The target is a DUF4442 domain-containing protein from Pseudomonadota, possibly a single domain of it.

Target sequence: MNPQHLVLSLWQRWGGFAFGRWCYSRCLGWLVPYSGSISANVLQLKPGYALVSLRDRRAVRNHLHSIHALALANLGELSSGLAMMAALPNNIKAIVTKLEVTYLKKARGQVHAEGFANPPTHIVEPTEHIVSAAIKDDGGDVVATLQIVWQLKPEEVVP

Starting binder, a 65-residue minibinder: EELFKSAEDFEGFVDFVMIMAEMIKENPGLLSEEELEEFREMAKKYLRQAEKLLEAESSSEEEED

Here is the predicted structure of the unmutated complex.
């Protein structure tokens, strides 16, 4: 089963109610263990867009009692990656080649990441694609932004 | 709105709980102890809602007779 197909199809089944969204988020974290290490919750998902929340818990804090810079990076990569995978055809392989995070404000309290992607639906050669995320605190201030570069490759067809 | 709103929500609930329970059974580490407790609490909450709706329907049917 191709994970890109499962990302959106499972969300269409489970994403309509809180219990379903919670379970979806836990299953996703099991399938992608590092992404799951922050215990984020997917709140909205559609091709090209994802909204993911992160609670301010001890496990994600730095020594200054703010959300750790790497937890924010994980969150933004997760939200933008979901946005991309929900839009990406099953015959295109994708791998991250660069991650850039800009930290704008100390993050405390619950935060939300919006992920954005508009990948090509057809490629004939390896192609670079950039996706983005913006992370906001509950006051609406942007605490971090991300740009993530993906290398897209057509899936090999072997006769 | 986070809880059941319609019969369509109830149809999806049974299917989703069965799939999730099977995944937990097949993957013992999928949920931590804390997460498993959260899962149980949420499942109980939804089941109590379904029971109340079924009890209301049964009472209405009995009154018709």
């Amino acid at each position: 089963m191709n994970p890109q197909h499962l990302v959106l199809s499972l969300w269409q089944r489970w994403g309509g109610f809180a219990f379903g969204r919670w379970c979806y988020s836990r299953c996703l974290g099991w399938l992608v263990p590092y992404s799951g290490s922050i215990s984020a919750n997917v709140l909205q998902l559609k091709p090209g867009y994802a909204l993911v929340s992160l609670r301010d818990r001890r496990a994600v804090r730095n020594h200054l009692h703010s959300i750790h810079a790497l937890a924010l990076a994980n969150l933004g990569e997760l939200s933008s990656g979901l946005a991309m995978m929900a839009a990406l055809p099953n015959n295109i392989k994708a791998i991250v080649t660069k991650l850039e995070v800009t930290y704008l404000k100390k993050a405390r309290g619950q935060v939300h990441a919006e992920g954005f992607a508009n990948p090509p639906t057809h490629i004939v050669e390896p192609t670079e694609h950039i996706v983005s995320a913006a992370i906001k605190d509950d006051g609406g201030d942007v605490v971090a932004t991300l740009q993530i570069v993906w290398q897209l490759k057509p899936e090999e067809v072997v006769p | 709105e986070e809880l059941f709103k319609s019969a369509e929500d109830f149809e999806g609930f049974v299917d989703f709980v069965m799939i999730m329970a099977e995944m937990i059974k097949e993957n013992p580490g999928l949920l931590s102890e804390e997460e498993l407790e959260e899962f149980r609490e949420m499942a109980k909450k939804y089941l109590r809602q379904a029971e109340k709706l079924l009890e209301a329907e049964s009472s209405s049917e009995e009154e018709e007779d």

All structures and binding outcomes here come from computation, and none has been measured in an experiment.

## Candidate 1: positions 13, 27 and 31

The binder takes three substitutions: Phe13 to Leu in the first helix, and Asn27 to Tyr and Leu31 to Phe in the loop after it. Together they are expected to reduce affinity relative to the starting design. Neither sequence settles into a reliable pose on the target, so contacts cannot explain the drop. The starting sequence remains the working design.

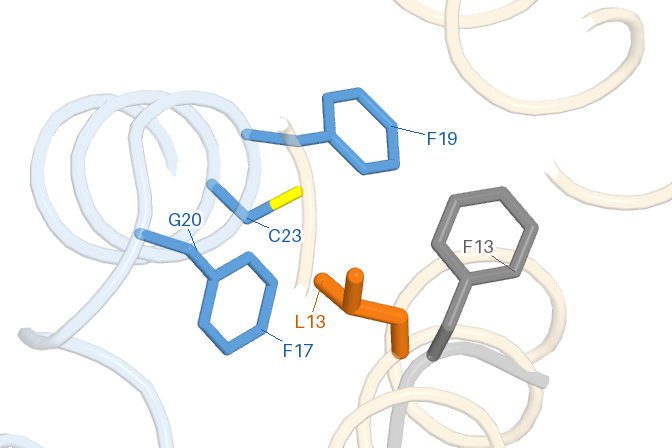
Binder Phe13 to Leu is shown near target Phe17, Phe19, Gly20 and Cys23, with the old binder laid onto the new pose, the old side chain gray, the new one orange and target residues blue. Only one of the repeated predictions is pictured each time, with dashes for its possible hydrogen bonds; the text goes by what most predictions agree on, which may be fewer bonds.

## Candidate 2: position 46

Changing Tyr46 to Arg in the binder's second helix is expected to reduce affinity. A flat aromatic ring gives way to a flexible, positively charged side chain. The placement is uncertain both before and after, so no particular contact can be blamed. Tyr46 stays.

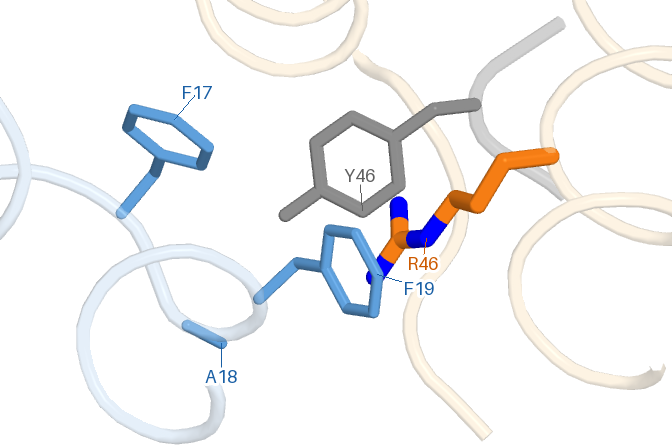
Binder Tyr46 to Arg is shown with target Phe17, Ala18 and Phe19.

## Candidate 3: positions 2, 31 and 38

This candidate combines Glu2 to Gln near the binder's N-terminus, Leu31 to Tyr in the loop and Glu38 to Pro in the second helix. Affinity is expected to fall, and the set is dropped. Proline may disturb the helix because it lacks a backbone amide hydrogen, but nothing isolates that effect, and there is still no dependable pose.

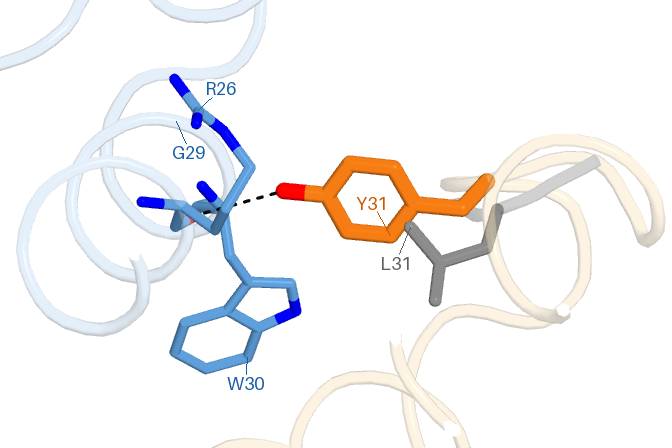
Binder Leu31 to Tyr is shown near target Arg26, Gly29 and Trp30, with the old binder laid onto the new pose.

## Candidate 4: position 46

Tyr46 to Val is expected to reduce affinity and is not kept. Valine is nonpolar, but much shorter than tyrosine and less suited to a helix. Since arginine also fares worse here, tyrosine's ring or hydroxyl may matter, although the binding mode remains unresolved.

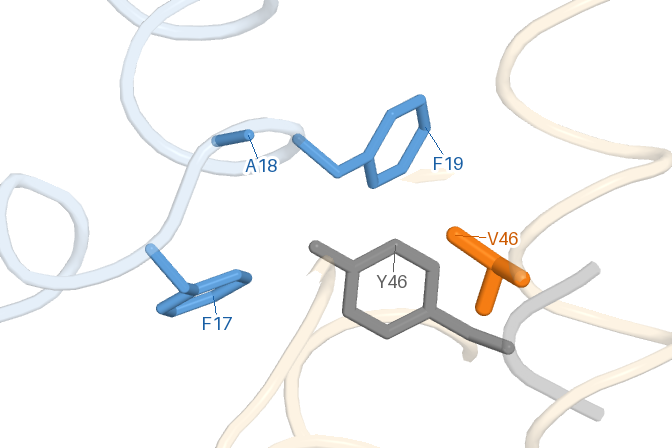
Binder Tyr46 to Val is shown with target Phe17, Ala18 and Phe19.

## Candidate 5: position 30

In the binder's loop, Leu30 to Asn is expected to lower affinity. It trades a hydrocarbon side chain for a polar amide of similar size. Losing nonpolar surface is a plausible cause, but neither version has trustworthy contacts to confirm it. The working design keeps Leu30.

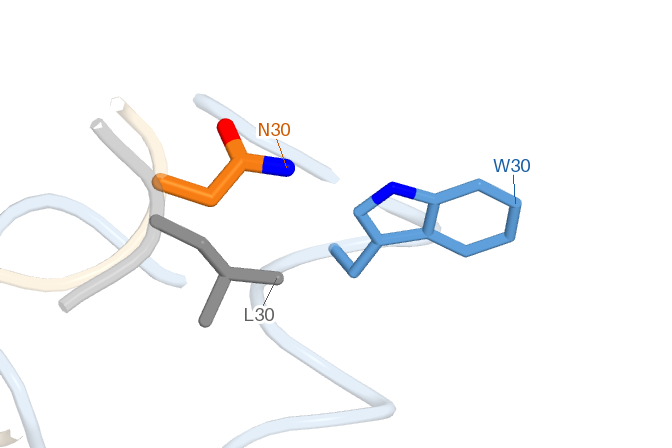
Binder Leu30 to Asn is shown near target Trp30, with the old binder laid onto the new pose.

## Candidate 6: position 20

Met20 to Lys, in the binder's first helix, is also expected to reduce affinity. Both side chains are long and flexible, but lysine ends in a charge that is costly to bury. With no settled pose, it is unclear whether that cost applies here. Met20 is retained.

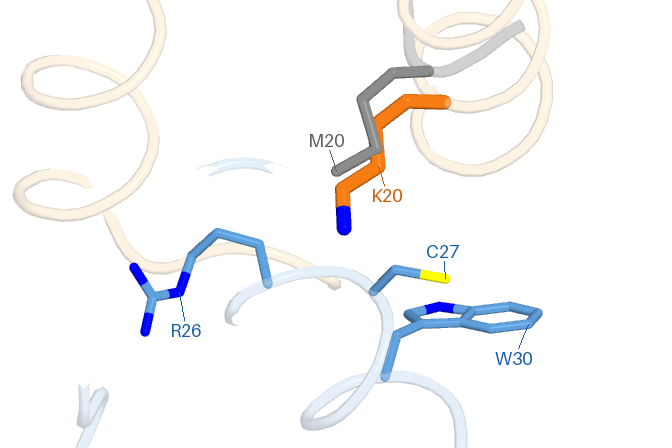
Binder Met20 to Lys is shown near target Arg26, Cys27 and Trp30, with the old binder laid onto the new pose.

## Candidate 7: positions 31, 39 and 46

Leu31 to Phe in the loop comes with Phe39 to Val and Tyr46 to Phe in the second helix. The expected effect is reduced affinity. The binder gains one ring, loses another and gives up a hydroxyl, but these effects cannot be separated and the pose stays uncertain. None is carried forward.

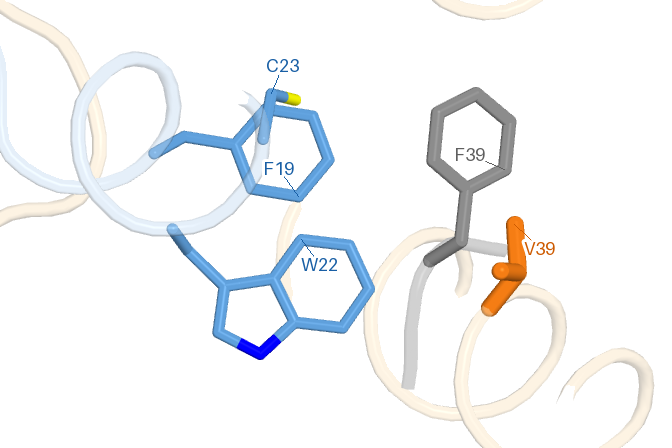
Binder Phe39 to Val is shown with target Phe19, Trp22 and Cys23.

## Candidate 8: position 29

The loop substitution Gly29 to Phe is expected to reduce affinity. Glycine allows backbone angles that other residues adopt poorly, so a bulky replacement may strain the turn. No reliable contacts are available to test that idea, and the starting sequence is still the working design.

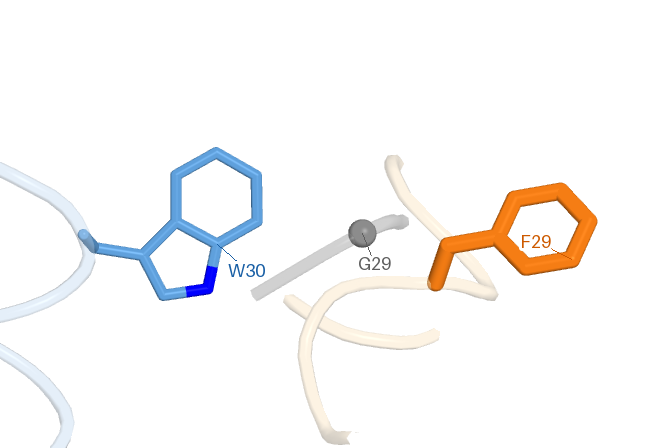
Binder Gly29 to Phe is shown with target Trp30.

## Candidate 9: position 16

Phe16 to Ile, in the binder's first helix, is expected to enhance affinity. Where the phenylalanine version has no convincing placement, this one adopts a defined pose, with Ile16 nestled against target Trp14, Phe17, Phe19 and Cys23.

That patch is nonpolar and already crowded with rings. A compact, branched side chain probably fits among them while letting the rest of the helix approach, which a further ring may prevent. This candidate becomes the working design.

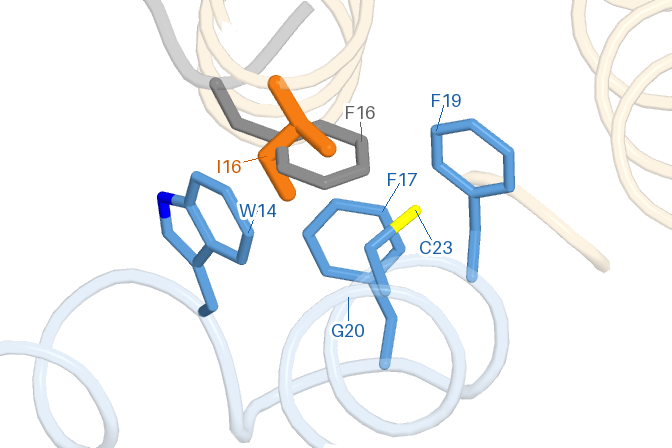
Binder Phe16 to Ile is shown with target Trp14, Phe17, Phe19, Gly20 and Cys23.

## Candidate 10: position 30

With Leu30 to Val, affinity is expected to stay about the same. Either loop residue rests against target Trp30, which suggests that this contact tolerates a shorter nonpolar side chain. Elsewhere, binder Met23 reaches target Trp30 and binder Glu34 forms a salt bridge with target Arg57, while binder Leu31 loses contact with target Trp22. These shifts bring no clear net gain, so Leu30 stays.

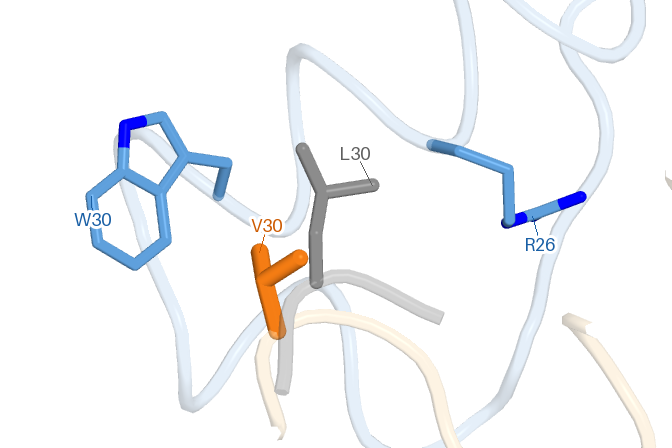
Binder Leu30 to Val is shown with target Arg26 and Trp30.

## Candidate 11: positions 35, 38 and 46

The second helix receives Glu35 to Arg, Glu38 to Arg and Tyr46 to Trp. This combination is expected to reduce affinity sharply, and the defined pose is lost.

In the working design, Glu35 lies against target Trp22 and Arg26, forming a salt bridge with that arginine and a hydrogen bond to target Ser39. Binder Glu38 both touches and hydrogen-bonds to target Trp22. Binder Tyr46 meets target Phe17 and Phe19 and hydrogen-bonds to the latter's backbone.

Reversing the charges likely brings repulsion near target Arg26, and tryptophan cannot reproduce the tyrosine's hydroxyl. Either could contribute, and all three substitutions are discarded.

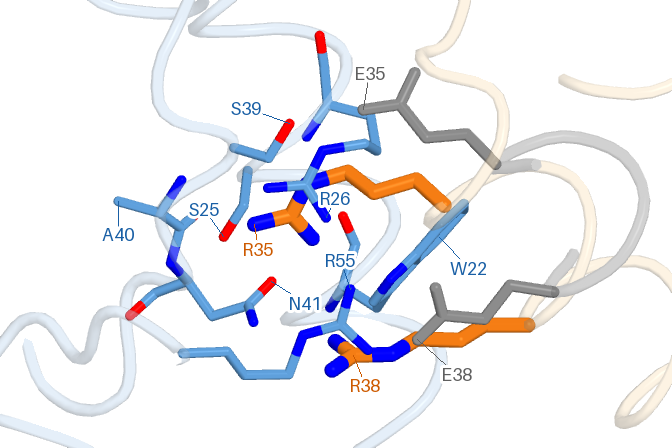
Binder Glu35 to Arg and Glu38 to Arg are shown near target Trp22, Ser25, Arg26, Ser39, Ala40, Asn41 and Arg55, with the variant laid onto the earlier design's pose.

## Candidate 12: position 9

Asp9 to Glu, early in the binder's first helix, is expected to leave affinity essentially unchanged. Both acids only graze target Phe17. The extra methylene preserves the charge and finds no new partner, as might be expected at the rim of an interface. Asp9 is kept.

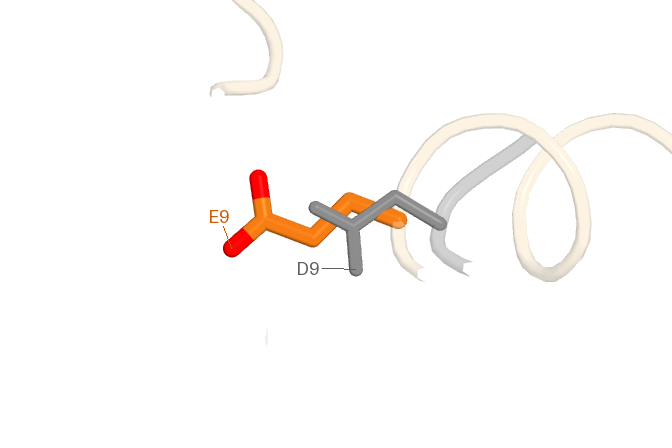
Binder Asp9 to Glu is shown, with no target residue close enough to be drawn.

## Candidate 13: position 13

Phe13 to Tyr in the first helix is expected to reduce affinity. The ring still sits against target Phe17 and Phe19, but binder Tyr46 loses its hydrogen bond to the backbone of target Phe19. The added hydroxyl may be poorly accommodated in this nonpolar cluster, nudging Tyr46 out of alignment. A substitution can thus keep its own contacts and still cost one elsewhere. The working design retains Phe13.

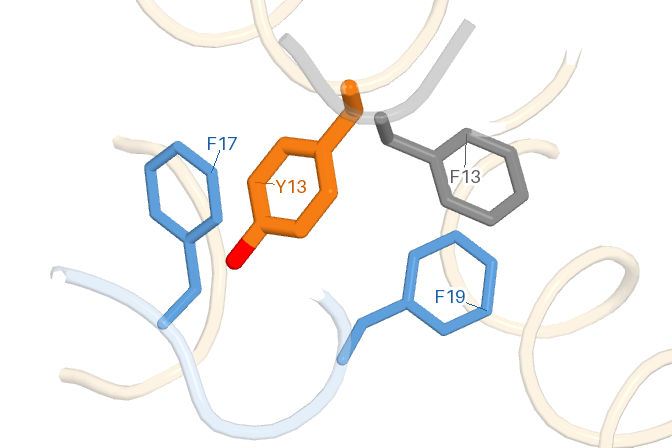
Binder Phe13 to Tyr is shown with target Phe17 and Phe19.

## Candidate 14: position 16

For Ile16 to Trp, the expectation is reduced affinity. The isoleucine's packing against target Trp14, Phe17, Phe19 and Cys23 gives way to an uncertain pose. Both phenylalanine and tryptophan fare worse than isoleucine here, which suggests that the site has too little room for an aromatic ring. Ile16 remains.

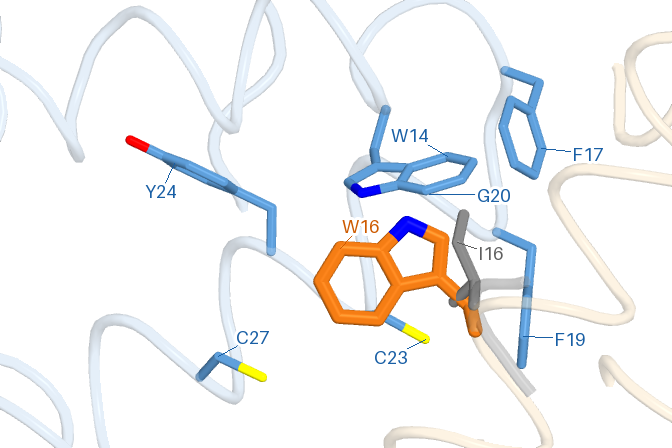
Binder Ile16 to Trp is shown with target Trp14, Phe17, Phe19, Gly20, Cys23, Tyr24 and Cys27.

## Candidate 15: positions 15, 30 and 38

Asp15 to Glu in the first helix, Leu30 to Asp in the loop and Glu38 to Asp in the second helix are made together. They are expected to reduce affinity greatly, and no reliable pose survives.

Beforehand, binder Asp15 forms a salt bridge with target Arg13, binder Leu30 lies on target Trp30, and binder Glu38 packs and hydrogen-bonds with target Trp22. A carboxylate at position 30 is probably a poor partner for the face of a tryptophan, and the shorter acid at 38 may fall short of its partner. The individual effects are unknown, and the set is rejected.

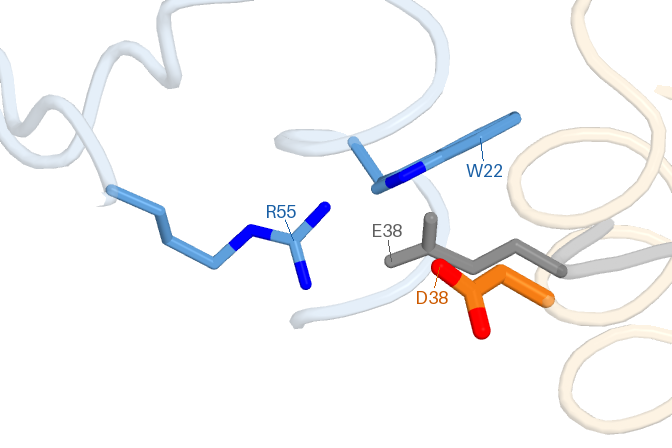
Binder Glu38 to Asp is shown with target Trp22 and Arg55.

## Candidate 16: position 12

Gly12 to Ala, in the first helix, is expected to enhance affinity. Glycine only brushes target Phe17, whereas alanine makes a proper packing contact with it. The methyl group seems to fill a small gap beside the ring, and alanine's stronger preference for helices may also steady this stretch of the binder. Ala12 joins Ile16 in the working design.

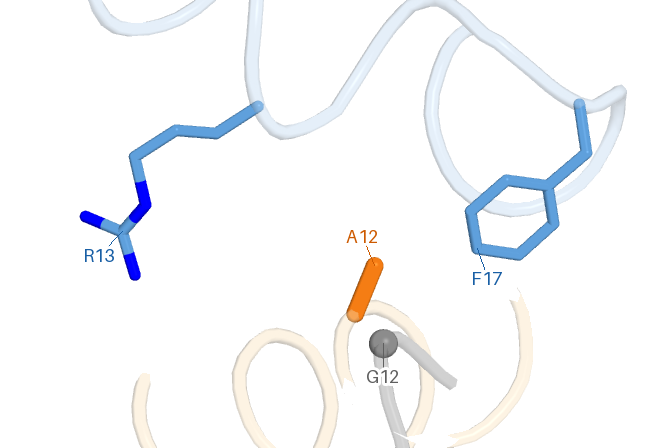
Binder Gly12 to Ala is shown with target Arg13 and Phe17.

## Candidate 17: positions 15, 30 and 39

Here Asp15 to Glu is combined with Leu30 to Phe and Phe39 to Tyr. The three together are expected to enhance affinity.

In the Ala12 design, binder Asp15 has no persistent partner, but the longer Glu15 forms a salt bridge with target Arg13 and a hydrogen bond to target Trp14. Binder Phe30 keeps the leucine's contact with target Trp30 and spreads onto target Arg26 and Cys27. Binder Tyr39 covers the same target residues as the phenylalanine did: Phe19, Trp22 and Cys23.

Elsewhere, binder Met23 gains target Trp30, and binder Glu38 gains a salt bridge with target Arg55. Binder Met20 loses target Trp14 and Cys27, and binder Met23 also loses that cysteine.

Longer reach at 15 and broader packing at 30 are plausible contributors, but no substitution is isolated. Glu15 also appears in candidate 15, so its value cannot be read from either combination. All three enter the working design.

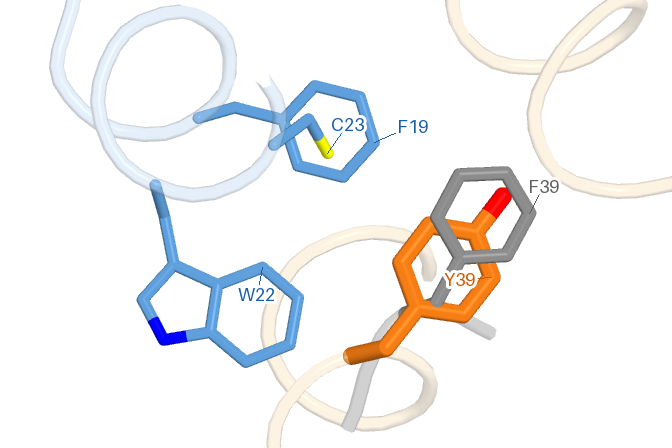
Binder Phe39 to Tyr is shown with target Phe19, Trp22 and Cys23.

## Candidate 18: position 42

Little change in affinity is expected from Met42 to Leu in the second helix. Both side chains lie against target Phe19 and Trp22. They are similar in size and nonpolar character, so the site appears to have no special need for methionine's sulfur or flexibility. The working design keeps Met42.

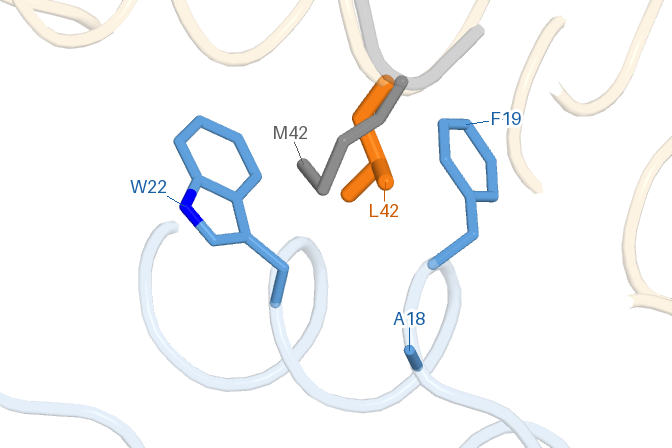
Binder Met42 to Leu is shown with target Ala18, Phe19 and Trp22.

## Candidate 19: position 39

Tyr39 to Arg is expected to reduce affinity by a large margin. The binder's tyrosine lies against target Phe19, Trp22 and Cys23, and with arginine the pose is no longer dependable. Phenylalanine and tyrosine both occupy this patch, so the likely problem is exchanging a ring for a charge in nonpolar surroundings. Tyr39 stays.

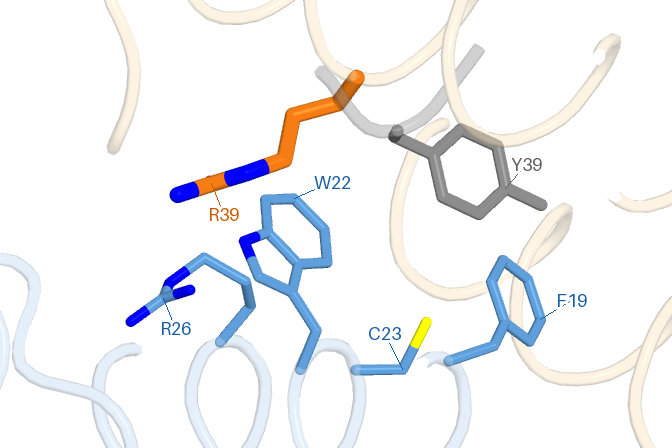
Binder Tyr39 to Arg is shown near target Phe19, Trp22, Cys23 and Arg26, with the variant laid onto the earlier design's pose.

## The resulting design

Candidate 17 is the best design overall. It differs from the start by Gly12 to Ala, Asp15 to Glu, Phe16 to Ile, Leu30 to Phe and Phe39 to Tyr. It has a confidently modelled interface and is expected to have much greater affinity than the starting binder.

Final sequence: EELFKSAEDFEAFVEIVMIMAEMIKENPGFLSEEELEEYREMAKKYLRQAEKLLEAESSSEEEED

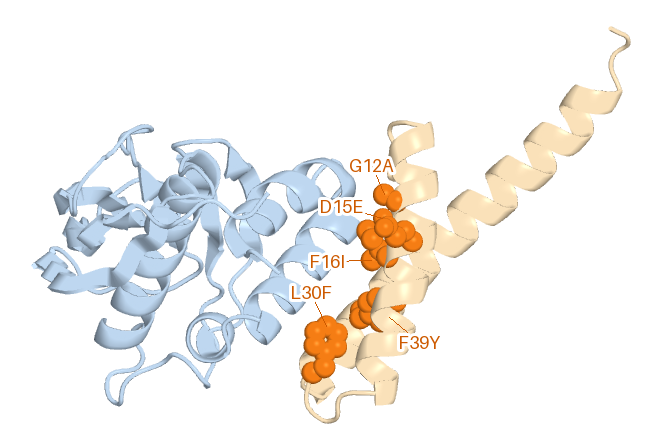
The whole final complex is shown with the target pale blue, the binder pale orange and the side chains that differ from the start as orange spheres.

## What the target wants from a binder

The predictions favor nonpolar side chains fitted around target Trp14, Phe17, Phe19, Trp22, Cys23 and Trp30, with acids at the edges. On the binder's first helix, the clearest preferences are compact isoleucine at 16, alanine over glycine at 12 and phenylalanine over tyrosine at 13. Binder Val17, Ile19, Met20 and Met23 extend this face.

On the second helix, the models favor an aromatic ring at 39 and accept methionine or leucine at 42. Binder Tyr46 both packs against target Phe19 and hydrogen-bonds to its backbone, and no candidate replacing it does as well. In the loop, a nonpolar residue at 30 suits target Trp30, while binder Leu31 meets target Trp22 and Arg26.

Binder Glu15, Glu35 and Glu38 pair with target Arg13, Arg26 and Arg55, respectively. The case for these glutamates, as for Phe30 and for tyrosine over phenylalanine at 39, rests on modelled contacts and combined substitutions only.

The predictions argue against aromatic bulk at binder position 16, a hydroxyl at 13, arginine at 39 and, less firmly, positive charges at 35 and 38. They also disfavor lysine at 20, phenylalanine at 29, asparagine at 30 and arginine or valine at 46, although those comparisons come from designs without a reliable pose.